# Mutating a helical minibinder against TrbA

The target was the conjugal transfer protein TrbA from Hyphomicrobiales, or possibly one domain of it: MNLRNVFGLNLQRLRRERRLSQEQLAHLAGCARAYLSGAEAGRRNATLDTVEALATVLEVEPADLLKYPAAGREKR

The starting design was an 86-residue minibinder: MSEEEEEEAAEREVRRIFSKPYLKLNRMAEEGASDEELRRFYRAARRMGRERRRGLSPRARRVMDRLMRMLRRRYREVRRERRRRR

Folding the sequences together gives this model.
Amino acid sequence: MNLRNVFGLNLQRLRRERRLSQEQLAHLAGCARAYLSGAEAGRRNATLDTVEALATVLEVEPADLLKYPAAGREKR
Amino acid sequence: MSEEEEEEAAEREVRRIFSKPYLKLNRMAEEGASDEELRRFYRAARRMGRERRRGLSPRARRVMDRLMRMLRRRYREVRRERRRRR
């Protein structure tokens, strides 16, 4: 699993936990809705500033967006 | 620091400050906060927005105003949803 896919999975999980649509998160974080759609699909190479902006809005540490699933925990 | 970098930094700061009320409102609604608690919170967030607006550039003000409209819409939705469930 590559880092872009990890970022996308964490982003989607954390967004849904907070009851946010992609459009709502985009408005809060200052990015395009299309960007979030691509990011969640693992298609975006996010800048560090973007990771920080999303982490701030989601009220997590930037590392939480980049955290690989535990071995065998996140379905492998 | 260039003028564009200063504007971007100002916009990031506004998003940092004014995203928090939106998430807290969602948490308050999920946790069953009273109508009075929701109203007090929303009015306090509006007051903070008015106070901070004066120190913002036109670009940063537009960002803040957009986020405050988003908050207002969410506040109205939460009140409406709670009323239907009573």
């Amino acid at each position: 699993m590559n880092l872009r896919n990890v970022f996308g999975l964490n982003l989607q999980r954390l967004r849904r936990e907070r009851r946010l649509s992609q459009e709502q998160l985009a408005h809060l974080a200052g990015c395009a809705r299309a960007y979030l759609s691509g990011a969640e699909a693992g298609r975006r190479n996010a800048t560090l500033d973007t990771v920080e902006a999303l982490a701030t809005v989601l009220e997590v540490e930037p590392a939480d967006l980049l955290k690989y699933p535990a071995a065998g925990r996140e379905k492998r | 620091m260039s003028e564009e970098e200063e504007e971007e930094a100002a916009e990031r700061e506004v998003r940092r400050i004014f995203s928090k009320p939106y998430l807290k409102l969602n948490r308050m609604a999920e946790e069953g906060a009273s109508d009075e608690e929701l109203r007090r919170f929303y009015r306090a967030a509006r007051r903070m927005g008015r106070e901070r607006r004066r120190g913002l550039s036109p670009r940063a003000r537009r960002v803040m105003d957009r986020l405050m409209r988003m908050l207002r819409r969410r506040y109205r939705e939460v009140r409406r949803e709670r009323r239907r469930r009573r």

The site consisted of helix and loop residues from two stretches of the target, Arg18 to Gly30 and Thr56 to Glu59. It mixed nonpolar side chains (Leu20, Leu28, Val57) with polar and charged ones (Arg19, Gln24, His27, Glu59). The binder's helix 1 supplied most of the starting contacts, and helix 3 added Leu67 and Met70.

All structures and binding effects described here were computed, not measured. Each mutant was made from the best design so far, the incumbent, and judged against it.

## Around the target's Leu28

The first mutation was L67W, and the predicted hold on the target became far looser. In the starting design, the binder's Leu67 rested against the target's Leu28. With tryptophan there, the binder could not be placed reliably on the target, so there were no new contacts to interpret. The large indole ring may not have fitted a space that suited leucine.

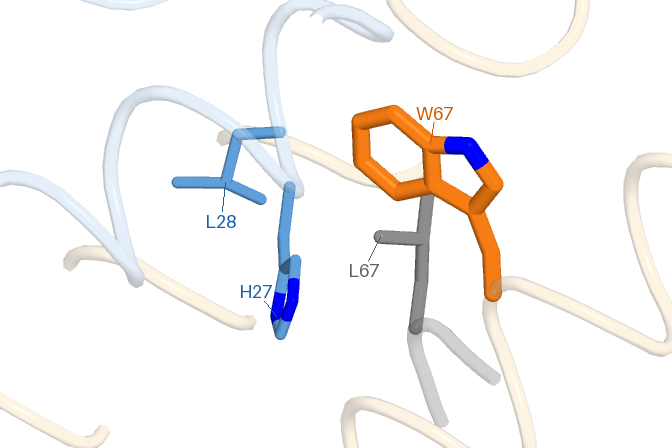
L67W is shown with the old side chain in gray, the new one in orange, and the target's His27 and Leu28 in blue. Here and below, any dashes link polar atoms that lie close in one sampled model; the description keeps to bonds found in a majority of the models.

Pairing R15A with M70L greatly reduced predicted binding. The binder's Arg15 had hydrogen-bonded to the backbone of the target's His27 and touched Ala29 and Gly30, while its Met70 had lain across the target's Gln24, His27 and Leu28. The mutant had no dependable binding position. An alanine side chain cannot make that hydrogen bond, and leucine is less adaptable than methionine, so either mutation could have contributed.

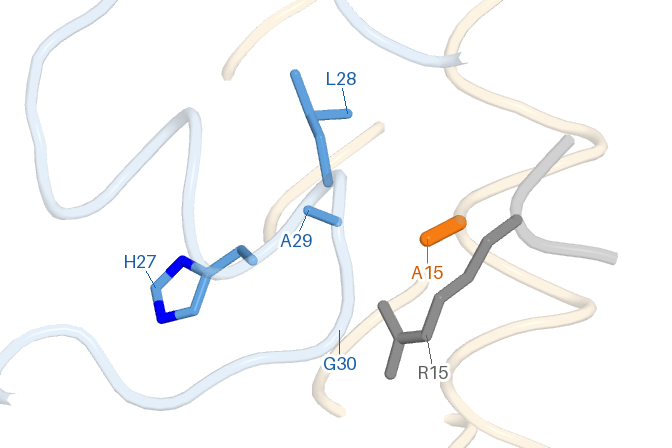
R15A is shown beside the target's His27, Leu28, Ala29 and Gly30.

The computed effect of R15A, R16H, S19W and L67Y together was a large reduction in binding. Besides removing Arg15, this mutant altered the binder's Arg16, which had touched the target's Thr56. It also put bulky rings at binder positions 19 and 67, both of which had met the target's Leu28. Crowding was plausible, but no trustworthy complex emerged and no single mutation could be blamed.

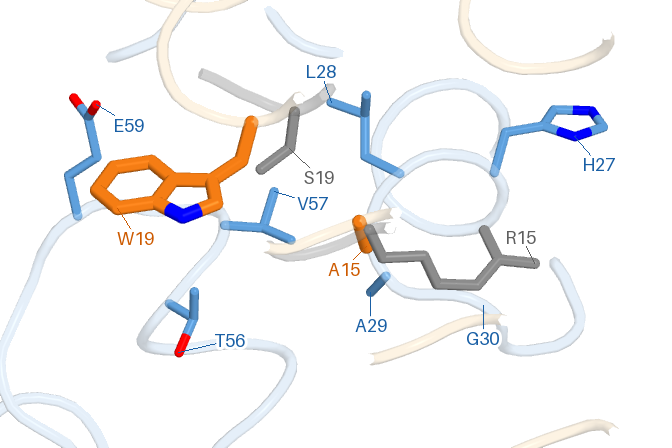
R15A and S19W are laid onto the incumbent's pose, near the target's His27 to Gly30, Thr56, Val57 and Glu59.

With R15Y alone, the modelled hold was looser. The binder's placement again became uncertain, and this time the loss could be assigned to position 15. Tyrosine can donate a hydrogen bond, but its rigid ring probably could not reach the backbone of the target's His27 as the long, flexible arginine had.

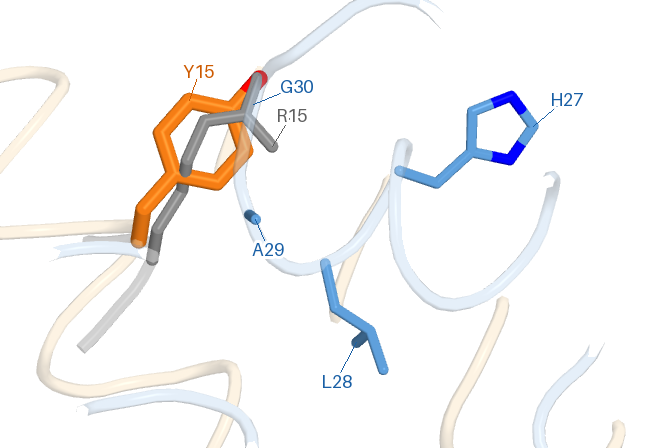
R15Y is shown with the target's His27, Leu28, Ala29 and Gly30.

The mutant carrying Y22Q and L23Y lowered predicted binding. The binder's Tyr22 had covered the target's Leu20, Gln24 and Leu28 and hydrogen-bonded to Gln24, while its Leu23 had met the target's Leu20 and Glu59. No reliable arrangement was found for the mutant. Removing one ring and adding another next door may have spoiled the fit around Leu20, and the starting design remained the incumbent.

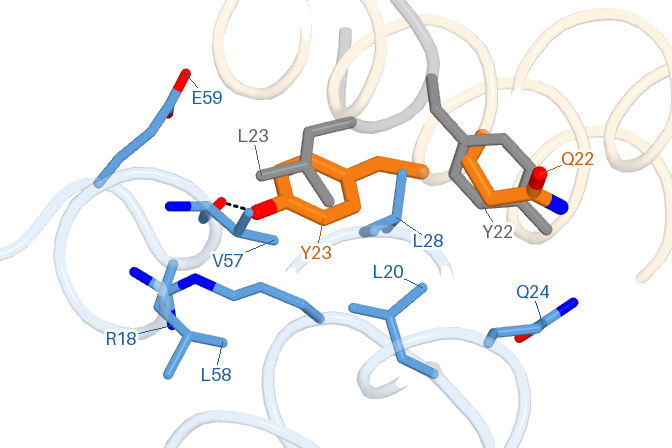
Y22Q and L23Y are shown among target residues including Leu20, Gln24, Leu28 and Glu59.

The predicted effect of I17F, S19A, Y22F and R83A was an improvement, and all four were carried forward. The binder's Phe22 kept its contacts with the target's Leu20, Gln24 and Leu28 but gave up the hydrogen bond, suggesting that the hydroxyl was dispensable. Where Ser19 had touched the target's Leu28 and Val57, Ala19 touched only Val57. Binder positions 17 and 83 made no lasting contact before or after.

Elsewhere, the binder's Asn26 came to lie against the target's Arg19 and hydrogen-bond to its backbone. Leu67 shifted from the target's Leu28 to His27, and Arg15 lost touch with the target's Ala29. The binder may have settled into a better position, although the credit could not be divided among the mutations.

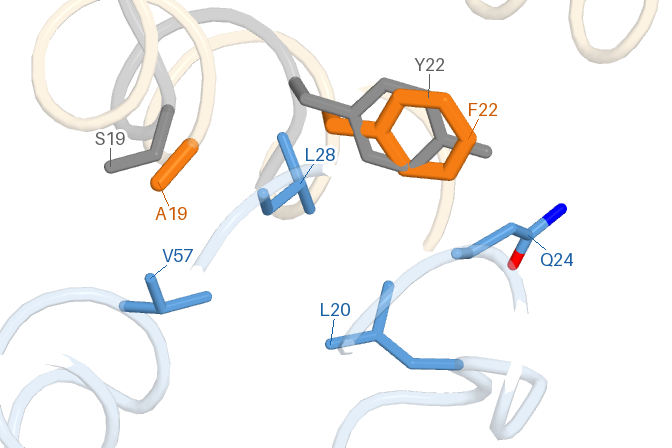
Y22F and S19A are shown with the target's Leu20, Gln24, Leu28 and Val57.

## Facing the target's Val57 and His27

A19W with R66T made the predicted hold far looser. The binder's Trp19 reached the target's Leu28, Thr56, Val57 and Glu59, whereas alanine had met only Val57. Thr66 touched the target's His27, as Arg66 had. Wider contact therefore did not ensure a better design. Tryptophan may have wedged the two surfaces apart, though the loss of arginine could also have mattered.

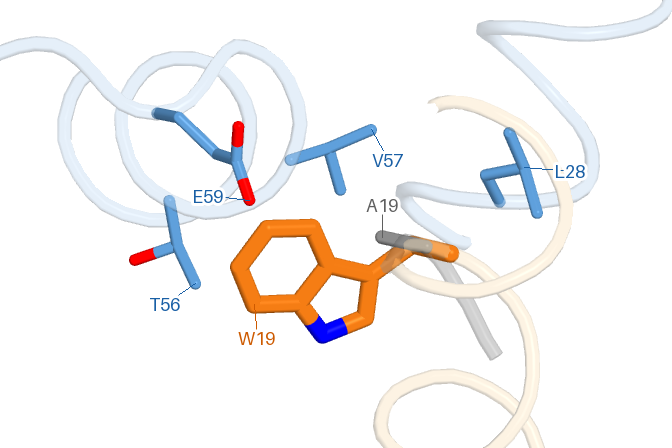
A19W is shown with the target's Leu28, Thr56, Val57 and Glu59.

Relative to the incumbent, M70N sharply reduced computed binding. The binder's Met70 had spanned the target's Gln24, His27 and Leu28, and without it no convincing complex was obtained. Asparagine is shorter and polar, so it probably covered less of this surface and cost more to remove from water.

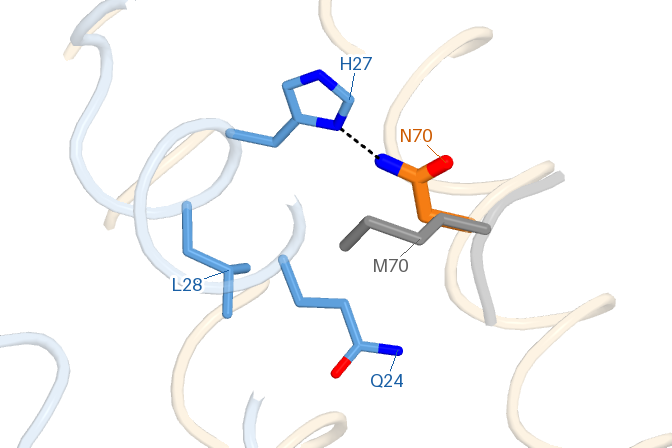
M70N is shown with the target's Gln24, His27 and Leu28.

The effect of M70Y on predicted binding was also a large reduction. The binder's Tyr70 touched the target's Glu23 and His27 and hydrogen-bonded to both, but lacked methionine's contacts with Gln24 and Leu28. Surface hydrogen bonds compete with water and often gain little. Together, the two single mutants suggested that this position favored a flexible, nonpolar side chain.

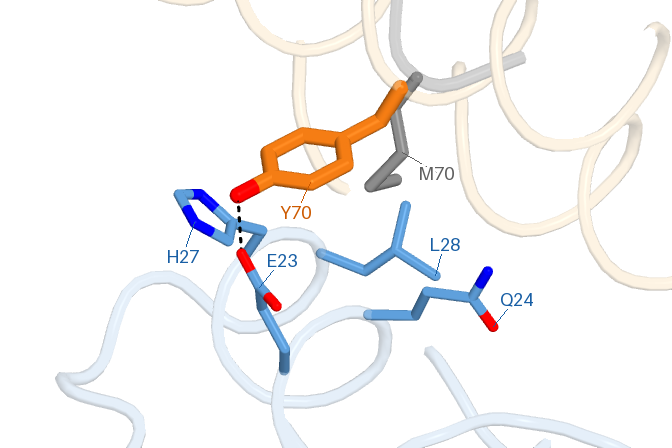
M70Y is shown with the target's Glu23, Gln24, His27 and Leu28.

After R15L and R66Y, the modelled hold was much looser. Both binder arginines had engaged the target's His27, Arg15 through its hydrogen bond to the backbone and Arg66 by resting against it. The mutant's position was unresolved. Leucine's inability to make that bond offered one explanation, but the tyrosine's share was unknown.

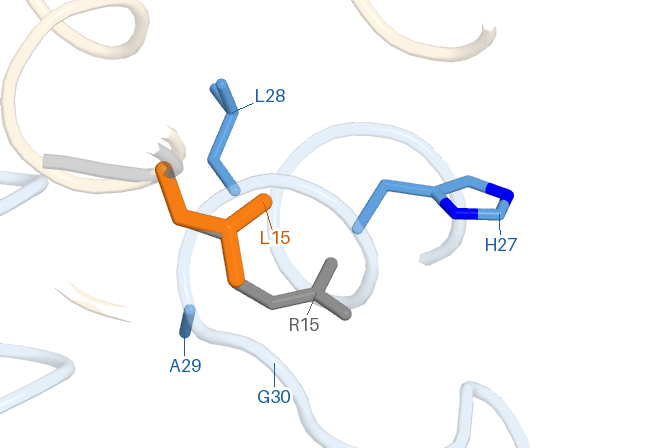
R15L is laid onto the incumbent's pose beside the target's His27, Leu28, Ala29 and Gly30.

## Along the binder's helices 1 and 3

Combining L23V and L67Q greatly weakened predicted binding. The binder's Leu23 had reached the target's Arg18, Leu20 and Glu59, and its Leu67 had leaned on the target's His27. Valine is shorter than leucine and glutamine more polar, so packing may have suffered on both helices. The modelled complex was too uncertain to confirm this.

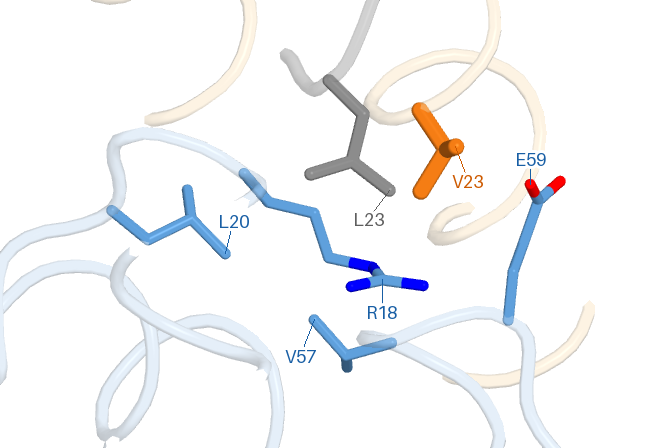
L23V is shown with the target's Arg18, Leu20, Val57 and Glu59.

The computed effect of M64Y was an improvement, and this mutant became the incumbent. Neither side chain at binder position 64 made persistent contact with the target. Nearby on helix 3, however, Leu67 regained the target's Leu28, while Met70 exchanged Leu28 for the target's Glu23. The tyrosine may have acted indirectly, by adjusting how the helix sat.

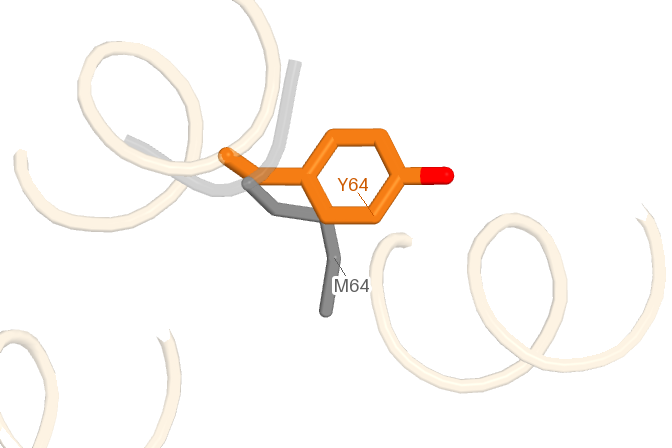
M64Y is shown with no target residue close enough to be drawn.

With A19E, F22I, L67Q and R74K, the expected hold was far looser. The binder's Ala19, Phe22 and Leu67 had between them covered the target's Val57, Leu20 and Leu28, whereas its Arg74 had only grazed the target's Arg19 and Gln24. The mutant found no well-defined position. Setting charged and polar groups against nonpolar residues while removing a ring was a likely cause.

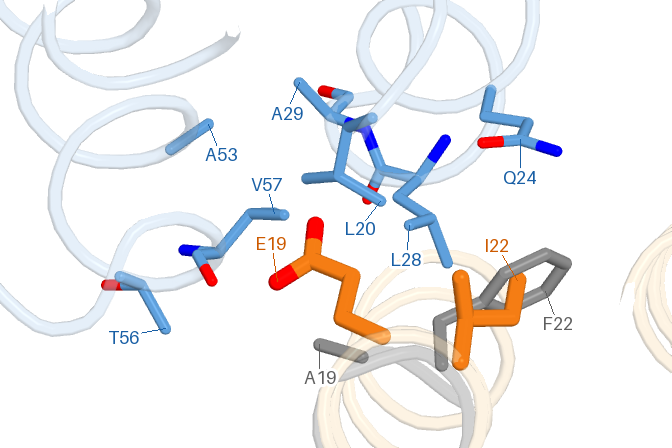
F22I and A19E are laid onto the incumbent's pose among target residues including Leu20, Gln24, Leu28 and Val57.

## Around the target's Arg19 and back along helix 1

The mutant with A19M and E30D cut predicted binding severely. The binder's Met19 touched the target's Glu59 as well as Val57, and its Asp30 kept the salt bridge to the target's Arg19. However, Phe22 lost the target's Leu20, and the binder's Arg27 lost its salt bridge to the target's Glu59. A new bridge from the binder's Arg73 to the target's Glu23 apparently did not compensate. Either the longer methionine or the shorter aspartate could have displaced helix 1.

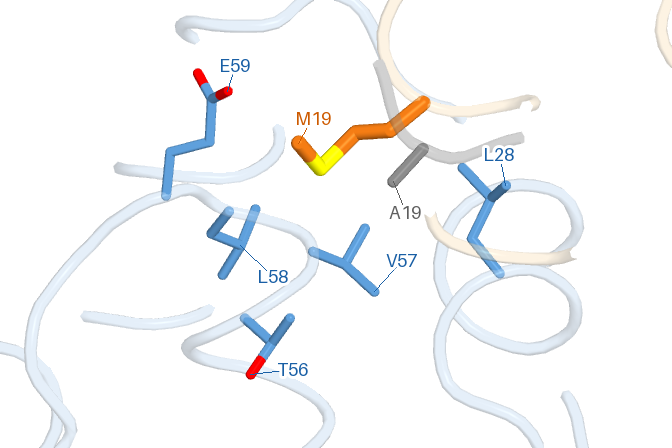
A19M is shown with the target's Leu28 and Thr56 to Glu59.

Judged against the incumbent, R15L with E30R brought a large reduction in modelled binding. These mutations removed the side chain that bonded to the backbone of the target's His27 and reversed the charge facing the target's Arg19. No credible placement remained. Trading a salt bridge for likely repulsion could have hurt, but R15L had also appeared in an earlier losing mutant.

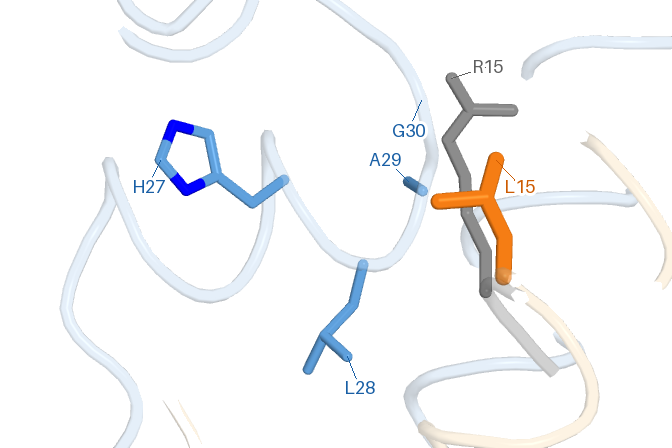
R15L is shown with the target's His27, Leu28, Ala29 and Gly30.

N26D left the predicted hold looser. In the incumbent, the binder's Asn26 hydrogen-bonded to the backbone of the target's Arg18 and Arg19. Aspartate, which lacks the amide's hydrogen-bond donor, lost these bonds and formed a salt bridge with Arg19.

The binder's Arg74 gained a hydrogen bond to that same residue's backbone, but its Arg85 brought a like charge close by. Phe22, Leu67 and Met70 also lost the target's Leu20, Leu28 and Glu23, respectively. The neutral amide seemed to position the binder better than the added charge pair did.

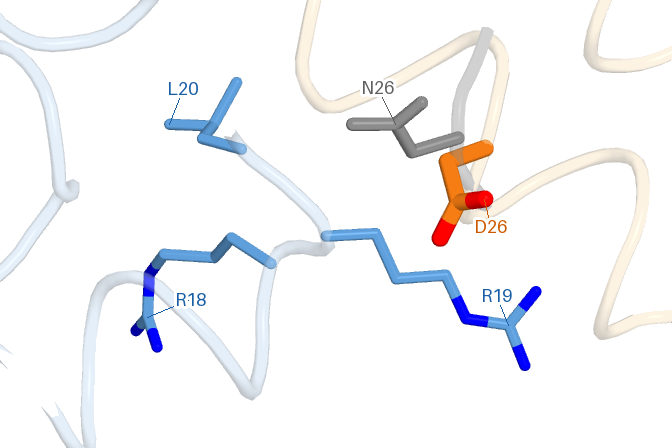
N26D is shown with the target's Arg18, Arg19 and Leu20.

Together, P21V and R59E greatly improved predicted binding, and both were carried forward. Neither binder position touched the target consistently before or after, so the contacts did not explain the gain. Proline lacks the backbone NH needed for helical hydrogen bonding, and replacing it may have steadied helix 1. The charge reversal on helix 3 could also have contributed, since neither mutation was tried alone.

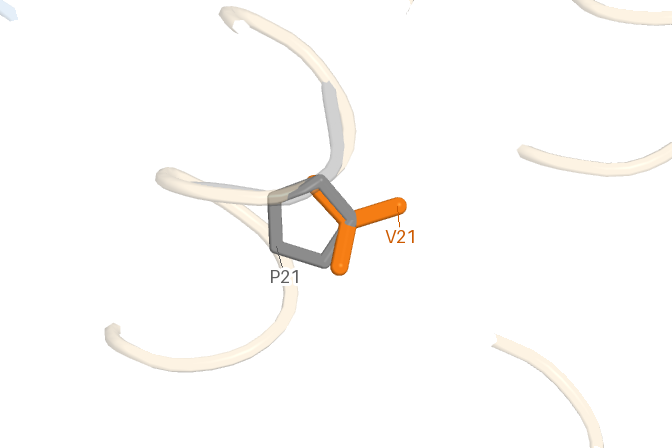
P21V is shown with no target residue near enough to be drawn.

The computed effect of A19I with N26E was a large reduction in binding. The binder's Ile19 touched the target's Leu28 as well as Val57. Its Glu26 still lay against the target's Arg19 but made none of asparagine's backbone hydrogen bonds, and Phe22 lost the target's Leu20. Extra bulk, the missing amide or both may have unseated the helix, and the incumbent was kept.

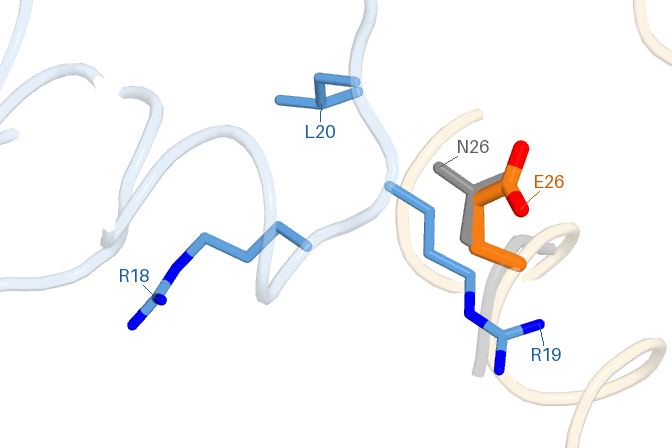
N26E is shown with the target's Arg18, Arg19 and Leu20.

## The whole interface

The best design carried I17F, S19A, P21V, Y22F, R59E, M64Y and R83A: MSEEEEEEAAEREVRRFFAKVFLKLNRMAEEGASDEELRRFYRAARRMGRERRRGLSPEARRVYDRLMRMLRRRYREVRRERARRR

Its interface was modelled with confidence, and it was predicted to bind far better than the starting design.

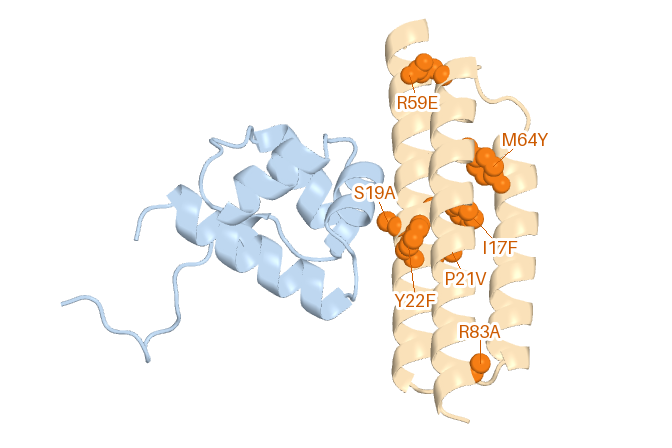
The final complex is shown with the target in pale blue, the binder in pale orange, and the side chains that differ from the start as orange spheres.

On the binder's helix 1, the predictions favored a small alanine at 19 against the target's Val57, phenylalanine at 22 over Leu20, Gln24 and Leu28, and leucine at 23 beside Leu20. They also favored polar anchors on either side: Arg15 bonding to the backbone of the target's His27, Asn26 bonding to the backbone of its Arg18 and Arg19, and Glu30 pairing with its Arg19. Single mutations supported the choices at 15 and 26, while the rest depended on combined mutants.

On helix 3, the predictions favored nonpolar, non-aromatic Leu67 and Met70, which joined Arg66 around the target's His27. Away from the contact surface, they favored Tyr64 and the pairing of P21V with R59E, so positions that never gripped the target deserved attention too. They argued against large side chains at binder position 19, acids at 26, rings or polar amides at 67 and 70, and replacing Arg15.